Side-chain chemistry at a nanobody interface with a bacterial DUF559 domain

The site considered here, on a bacterial DUF559 domain-containing protein, posed a problem of mixed chemistry. A helix and the loop after it presented aromatic and aliphatic side chains, which favor burial, close to charged groups that are costly to remove from water unless they find a partner. The binder, a nanobody of 121 residues, had to accommodate both. Nothing was assayed, and all structures and effects on binding were predicted by a model.

Target sequence: MKSELERRFLQHLYETGRRLPDQAQPLLPDYPARPDFYYEEARACVFCDGPVHDQPEVRAEDDRVRGDLRDLGYRMIVIRYDQDLEEQTQKYADVFG

Starting nanobody sequence: QVQLQESGGGLVQAGGSLRLSCAASGTTFRIISMGWYRQAPGKEREFVAAISRKGLTIYADSVKGRFTISRDNAKNTVYLQMNSLKPEDTAVYYCAVTVEDRDTGRNYRYWGQGTQVTVSS

Structure prediction before any mutation:
């Protein structure tokens, strides 16, 4: 794992008995982007947003990419560094379990 | 219902290697993740490593670069290759697996009985 948030997210999923992602940073077949994690059955992209994603120019690029992915039928899940991991993951029990 | 059979623990000198195995049986549910925890005397149980159904791996910082987790889905078996062992790796190592009932979406966590790893200086 390249970031501490990504490691904490994965460890949290495992420790709480939830589904781990199928892939890390895959190149998607129909869009030139690499989500941090991907769930195949749910067609769900996970982005782990650290503090740099609070910068306006990063947010603008995030909005563009994630909007495009949403239009292609991907589900977007954003895990933020500044919120409780269990609170964020339990919202998506249909994906994480 | 799920049976976990752990093996491979033992006594080893510092700098040595051990390979742990944990075979899961007794379920028709999909095994979605497998992993290892450890507990040293007087300490809380801690996460060591885990691996997803498709091979995505996670390691605790203390073991990264020294330990390698892998799985054989045909045998429902997870392995932990432990290299460059240190006395602080001494602990009871527990296998933990998560299975999914795909009809209901419910997940179940199962634990092994543990295997002792002792690293002497």
């Amino acid at each position: 794992m390249k970031s501490e948030l990504e490691r904490r997210f994965l460890q949290h999923l495992y420790e709480t008995g939830r589904r781990l992602p199928d892939q890390a940073q895959p190149l998607l077949p129909d869009y030139p982007a690499r989500p941090d994690f991907y769930y195949e059955e749910a067609r769900a992209c996970v982005f782990c947003d650290g503090p740099v994603h609070d910068q306006p120019e990063v947010r603008a690029e995030d909005d563009r990419v994630r909007g495009d992915l949403r239009d292609l039928g991907y589900r977007m899940i954003v895990i933020r560094y500044d919120q409780d991991l269990e609170e964020q993951t339990q919202k998506y029990a249909d994906v994480f379990g | 219902q799920v049976q976990l059979q752990e093996s491979g623990g033992g006594l080893v000198q510092a700098g040595g290697s051990l390979r742990l195995s944990c075979a899961a049986s007794g379920t028709t549910f999909r095994i979605i993740s497998m992993g290892w925890y450890r507990q040293a005397p007087g300490k809380e149980r801690e996460f060591v490593a885990a691996i997803s159904r498709k091979g995505l791996t996670i390691y605790a910082d203390s073991v990264k670069g020294r330990f390698t987790i892998s799985r054989d889905n045909a045998k429902n078996t997870v392995y932990l290759q432990m290299n460059s062992l240190k006395p602080e790796d001494t602990a009871v190592y527990y296998c933990a697996v998560t299975v999914e009932d795909r009809d209901t979406g419910r997940n179940y966590r199962y634990w092994g009985q543990g295997t002792q790893v002792t690293v002497s200086s």

Residues are numbered sequentially along each chain, without an antibody numbering scheme. In the starting complex, Y14 of the target helix lay against binder S33, Y37, F47, A50 and R109, and formed hydrogen bonds involving the backbone at binder G35 and A96. The binder's CDR2 loop covered target L10 and L20, while binder R30, R53, K54 and E100 formed salt bridges with target E41, D22, E40 and R19, respectively. Each round altered the running best, initially this starting design, and was compared with it.

The first round made the substitution S33P in CDR1, after which the predicted affinity was much lower. The serine had rested against target Y14 and L20, whereas the variant could not be placed on the target with confidence. Proline restricts the backbone and lacks an amide hydrogen, and may have distorted this stretch. S33 was retained.

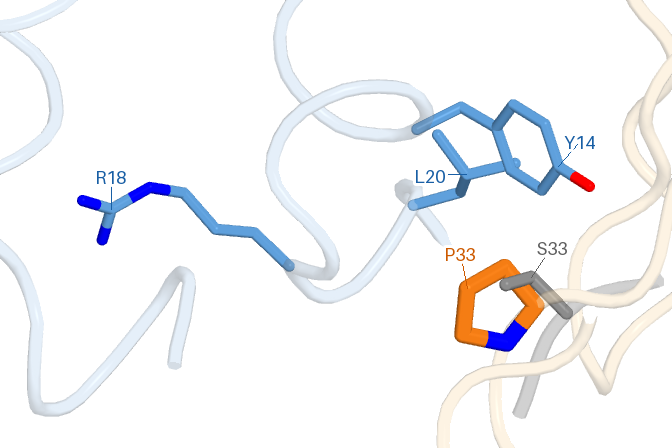
S33P near target Y14, R18 and L20, with the old side chain in gray, the new one in orange and target residues in blue. Only one of the repeated predictions is pictured each time, with dashes for its possible hydrogen bonds; only those that persist from model to model count as bonds in the text.

With N107I in place in CDR3, the binder was predicted to outbind the running best. The asparagine had hydrogen-bonded to the backbone of target G17; the isoleucine instead packed against target R19, presumably exploiting the hydrocarbon portion of the arginine. Elsewhere, binder F47 reached target E15, binder T98 left G17, and binder R30 no longer sat close to the like charge of R19. N107I was carried forward.

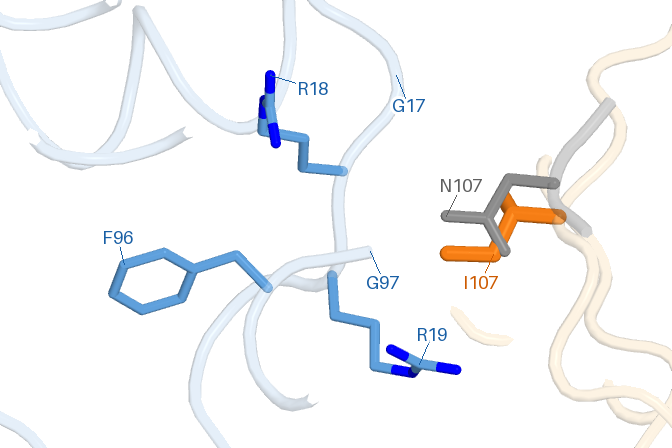
N107I beside target G17, R18, R19, F96 and G97.

In comparison to the running best, the binder carrying R30N in CDR1 showed a predicted loss of affinity. The arginine had formed a salt bridge with target E41, but the shorter, neutral asparagine found no lasting partner. A bridge from binder R102 to the same glutamate also disappeared, so the cost probably reflected poorer charge pairing around E41. R30 was kept.

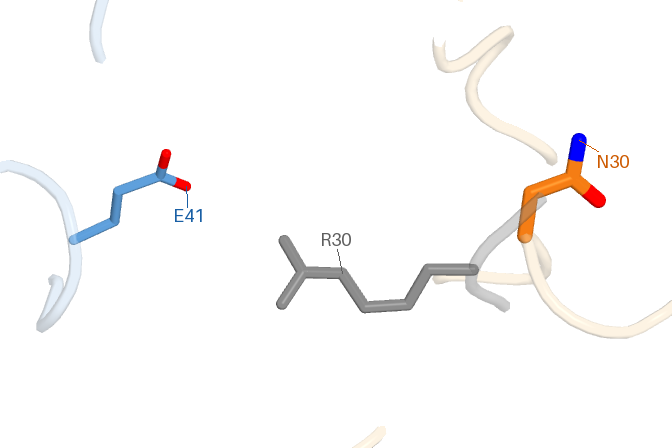
R30N and target E41.

With I58P in CDR2, the computed affinity fell sharply. The isoleucine had packed against target L10, Q11 and L20, and no reliable pose emerged without it. Proline would offer less reach toward these residues and could also disturb the binder's strand. The substitution was discarded.

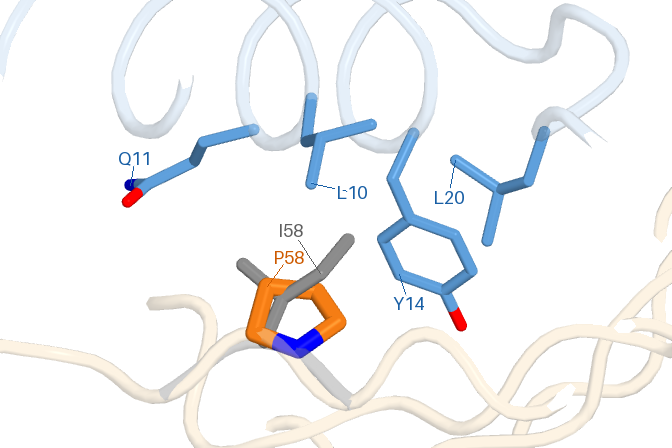
I58P laid onto the earlier pose, with target L10, Q11, Y14 and L20.

After I107V, the modelled interface was plausibly less stable. Valine still touched target R19 and added target G97, while binder Y37 gained target E15, so the contacts did not explain the decline. The smaller side chain may simply have covered R19 less fully. I107 remained.

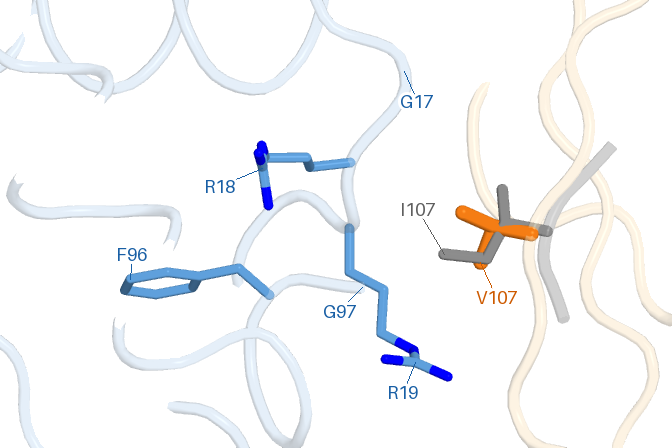
I107V beside target G17, R18, R19, F96 and G97.

The model suggested that I58L enhanced recognition of the target. Leucine kept the packing on target L10 and Q11 but gave up L20, and binder S33 lost contact with target Y14. Since no contact was added, the benefit may have come from shape, with leucine branching farther from the backbone and settling more easily against the helix. This variant became the running best.

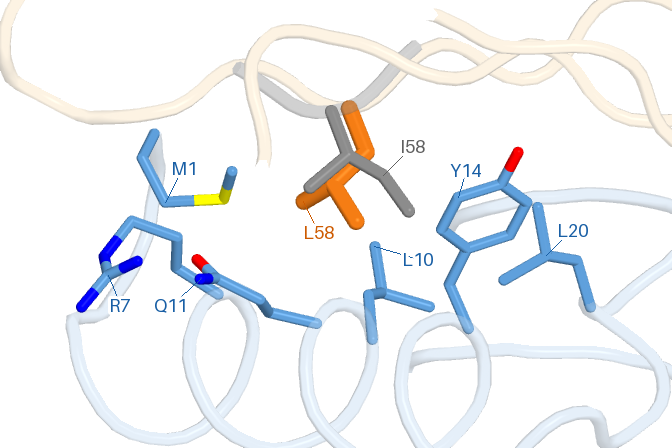
I58L among target R7, L10, Q11, Y14 and L20.

After L58R, the expected affinity was far lower. The binder adopted a different pose, in which the arginine had left target L10 and Q11 to lie against target D30, Y31 and L72 and hydrogen-bond to the D30 backbone. A long, charged side chain was probably ill suited to the original, largely nonpolar contact. L58 was retained.

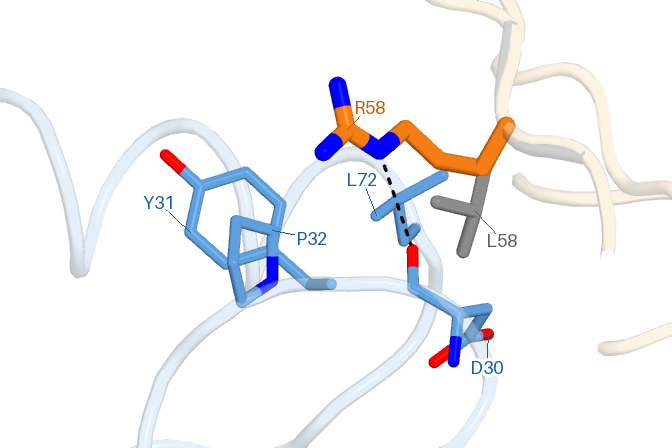
L58R near target D30, Y31, P32 and L72, with the old binder laid onto the new pose.

With A50I in CDR2, the binder appeared in the model to underperform the running best by a wide margin. The alanine had sat against target Y14, and the variant had no convincing binding mode. A methyl group likely left room for the tyrosine ring that a branched side chain would fill. A50 stayed.

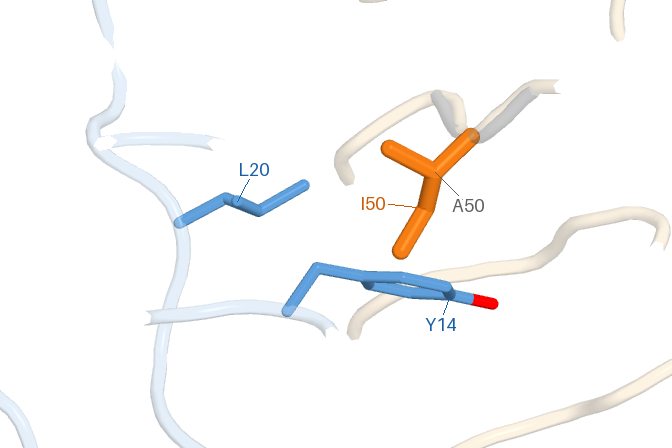
A50I laid onto the earlier pose, with target Y14 and L20.

Relative to the running best, the binder carrying R102V in CDR3 showed a loss of predicted affinity. The arginine's salt bridge with target E41 was removed, and valine made no persistent contact in exchange. As with R30N, withdrawing a positive partner from this glutamate seemed costly, and the arginine was kept.

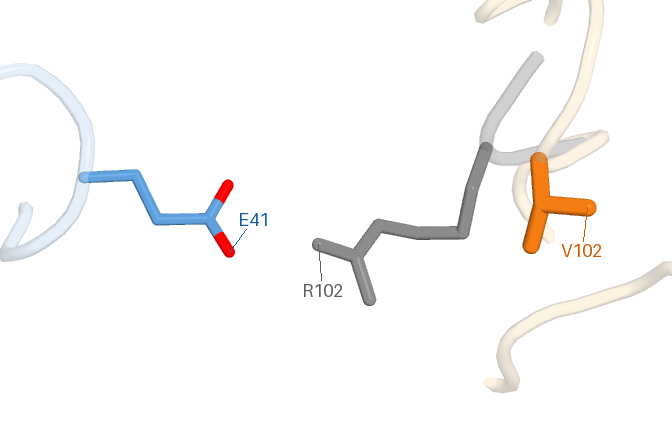
R102V and target E41.

With R106G in CDR3, the computed affinity stayed about where it was. Neither residue engaged the target steadily, although binder S33 regained its contact with target Y14. Unlike R30 and R102, this arginine had no acidic partner on the target to lose. The substitution was not adopted.

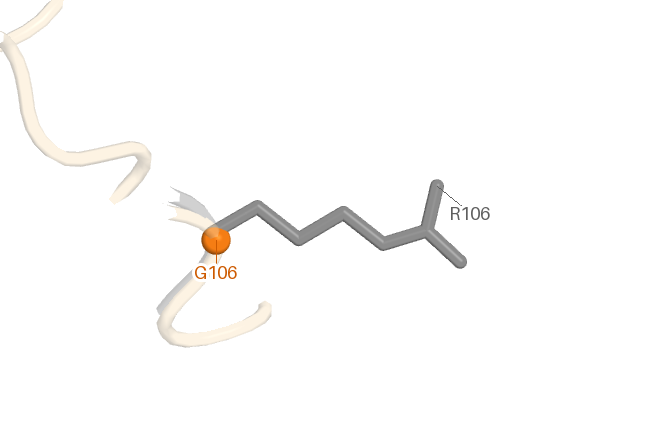
R106G, with no target residue close enough to be drawn.

The predicted interface after S52I in CDR2 was much less stable. The serine had lain against target L20, but the isoleucine variant could not be confidently positioned. Although a hydrophobic residue might seem a natural partner for leucine, there was probably too little space for one this large. The running best was unchanged.

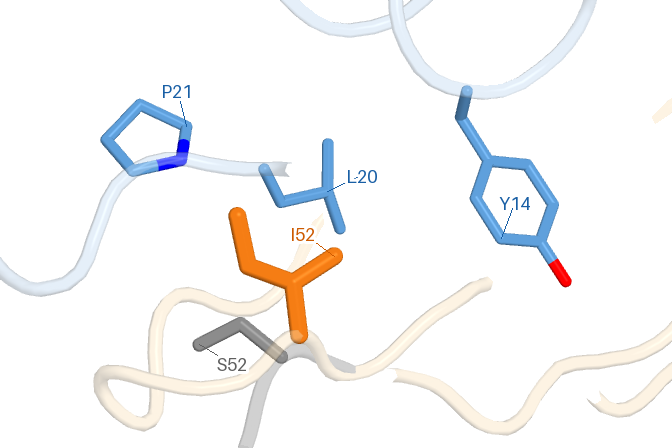
S52I laid onto the earlier pose, with target Y14, L20 and P21.

The model suggested that G35V in CDR1 severely hindered recognition. The glycine had made a backbone hydrogen bond with target Y14, and the variant yielded no dependable complex. The absence of a side chain presumably allowed the tyrosine to approach the main chain, and valine would obstruct it. G35 was kept.

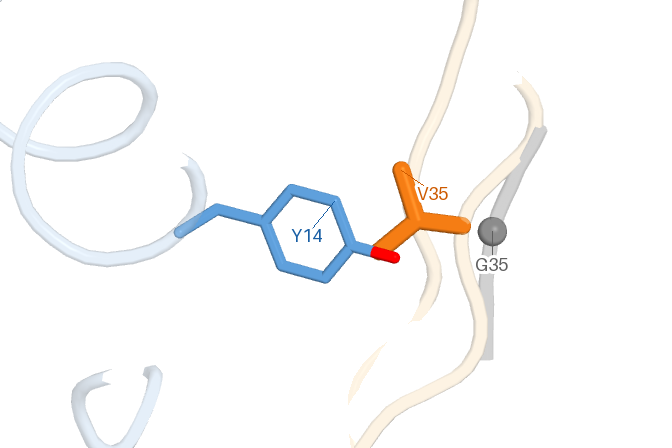
G35V laid onto the earlier pose, with target Y14.

After K54R in CDR2 and R109Q in CDR3 were made together, the predicted affinity was lower. R54 reproduced the lysine's packing on target D22 and salt bridge with target E40. Q109 preserved the hydrogen bond to the backbone of target Y14 but no longer packed against that residue. Binder R102 also lost its bridge to target E41, although binder S33 gained target Y14 and L20, and binder Y37 gained target E15. The lost contacts may have outweighed the new ones, but neither substitution could be blamed alone, and the pair was dropped.

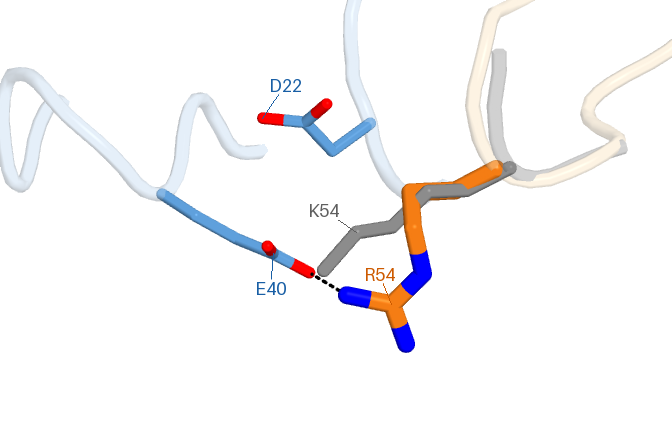
K54R with target D22 and E40.

With S52G and K54R in place, the binder was expected to outbind the running best. G52 only grazed target L20, while R54 kept the D22 contact and the E40 salt bridge and now also packed against E40. Binder R53 gained its own bridge to E40, and binder L56 gained target Q23 and A24. Removing the serine side chain may have let CDR2 settle closer, consistent with the crowding inferred for S52I, though the two contributions were not separated. Both substitutions were carried forward.

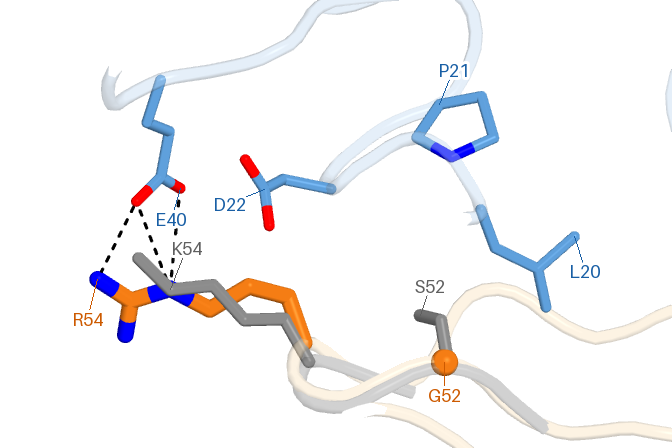
S52G and K54R beside target L20, P21, D22 and E40.

Compared with the running best, the binder carrying G35D and I107Y showed a large predicted loss of affinity. Its pose changed, with D35 near the like charge of target D30 and Y107 against target G73, Y74 and R75, in place of the former contacts with Y14 and R19. Crowding at position 35 would agree with G35V, but the tyrosine could also have contributed. Neither was retained.

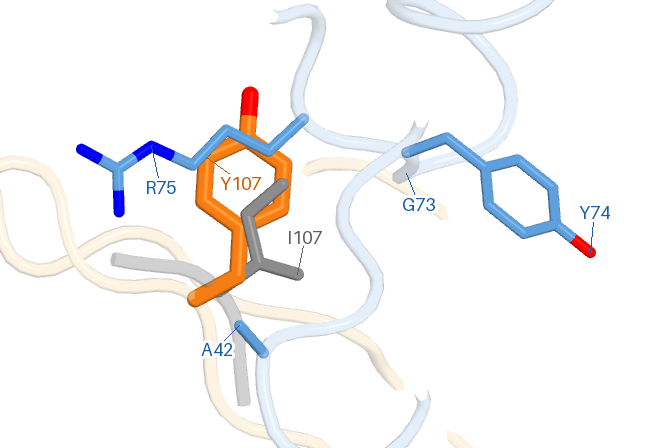
I107Y near target A42, G73, Y74 and R75, with the old binder laid onto the new pose.

With L58D, the modelled affinity fell steeply. Leucine had covered target L10 and Q11, whereas the aspartate variant had no trustworthy pose. Burying a carboxylate against L10 would be costly, and with L58R this suggested that the position tolerated neither sign of charge. L58 again remained.

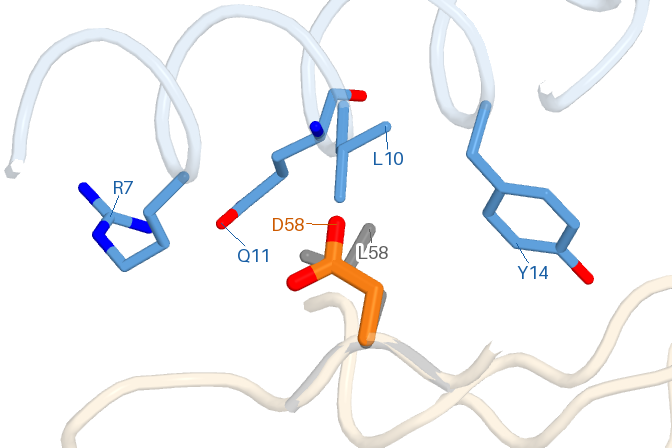
L58D laid onto the earlier pose, with target R7, L10, Q11 and Y14.

After I32V and S33T in CDR1, the interface was predicted to be far less stable. V32 packed on target R19, which the isoleucine had only brushed, and T33 added target L20 to the Y14 contact. Binder A96 regained its backbone hydrogen bond with Y14, while binder D61 lost a salt bridge with target R7. These changes did not readily account for so large a decline, nor assign it to either substitution. Both were discarded.

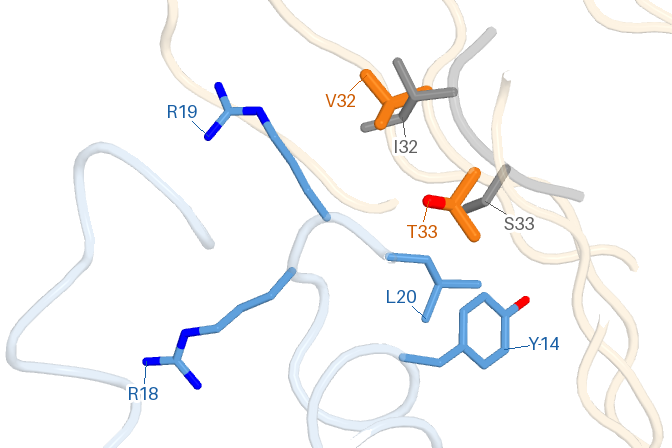
I32V and S33T beside target Y14, R18, R19 and L20.

The model suggested that S33A hindered recognition. Alanine touched target L20 as well as Y14, binder I32 packed on target R19 and binder A96 recovered its bond to Y14, although binder R54 lost its packing on target E40. The contacts again offered no clear explanation. Given the proline and threonine variants, serine may have offered a useful combination of small size and polarity, and it was kept.

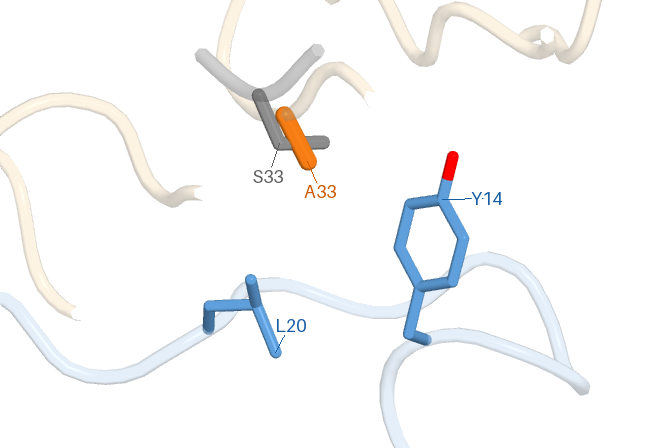
S33A with target Y14 and L20.

After R106G was made again, now on the design containing G52 and R54, the predicted affinity was essentially the same. Neither arginine nor glycine held a steady contact with the target, as before, and R106 was left in place.

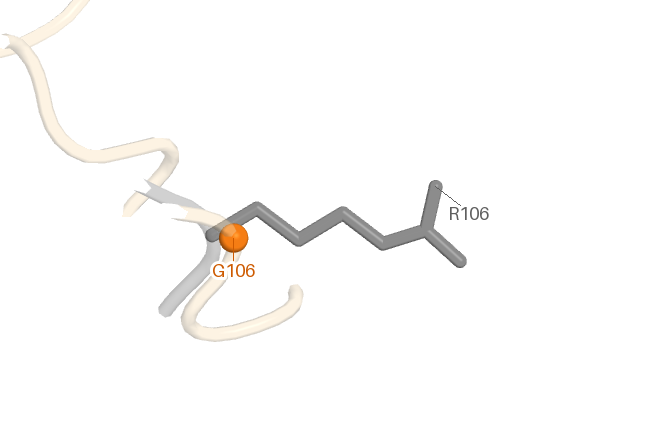
R106G, with no target residue near enough to be shown.

The best design overall thus carried S52G, K54R, I58L and N107I. It was predicted to bind far better than the starting nanobody, through a confidently modelled interface.

Final nanobody sequence: QVQLQESGGGLVQAGGSLRLSCAASGTTFRIISMGWYRQAPGKEREFVAAIGRRGLTLYADSVKGRFTISRDNAKNTVYLQMNSLKPEDTAVYYCAVTVEDRDTGRIYRYWGQGTQVTVSS

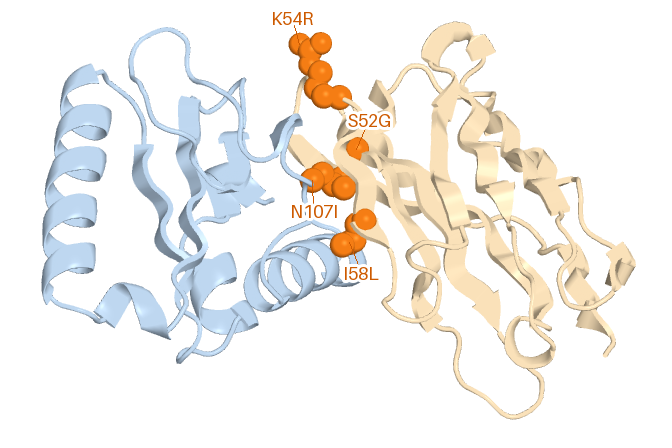
The whole final complex, with the target in pale blue, the binder in pale orange and side chains that differ from the start as orange spheres.

Taken together, the predictions favored a binder that left room for target Y14, with glycine at 35, alanine at 50 and serine at 33, and with Y37, F47 and R109 packed around the tyrosine. They favored aliphatic side chains of a particular shape beside it: leucine at 58 against target L10 and Q11, and isoleucine at 107 against target R19, which also paired with binder E100. Binder L56, never varied, covered target L10, P21, Q23, A24 and F37. The acidic edge was best met by arginines, at 30 and 102 for target E41 and at 53 and 54 for target D22 and E40, with R54 favored only in the company of G52. The predictions disfavored added bulk at 35, 50 or 52, proline at 33 or 58, charge at 58, and removal of the partners of E41, while position 106 appeared indifferent to losing its side chain.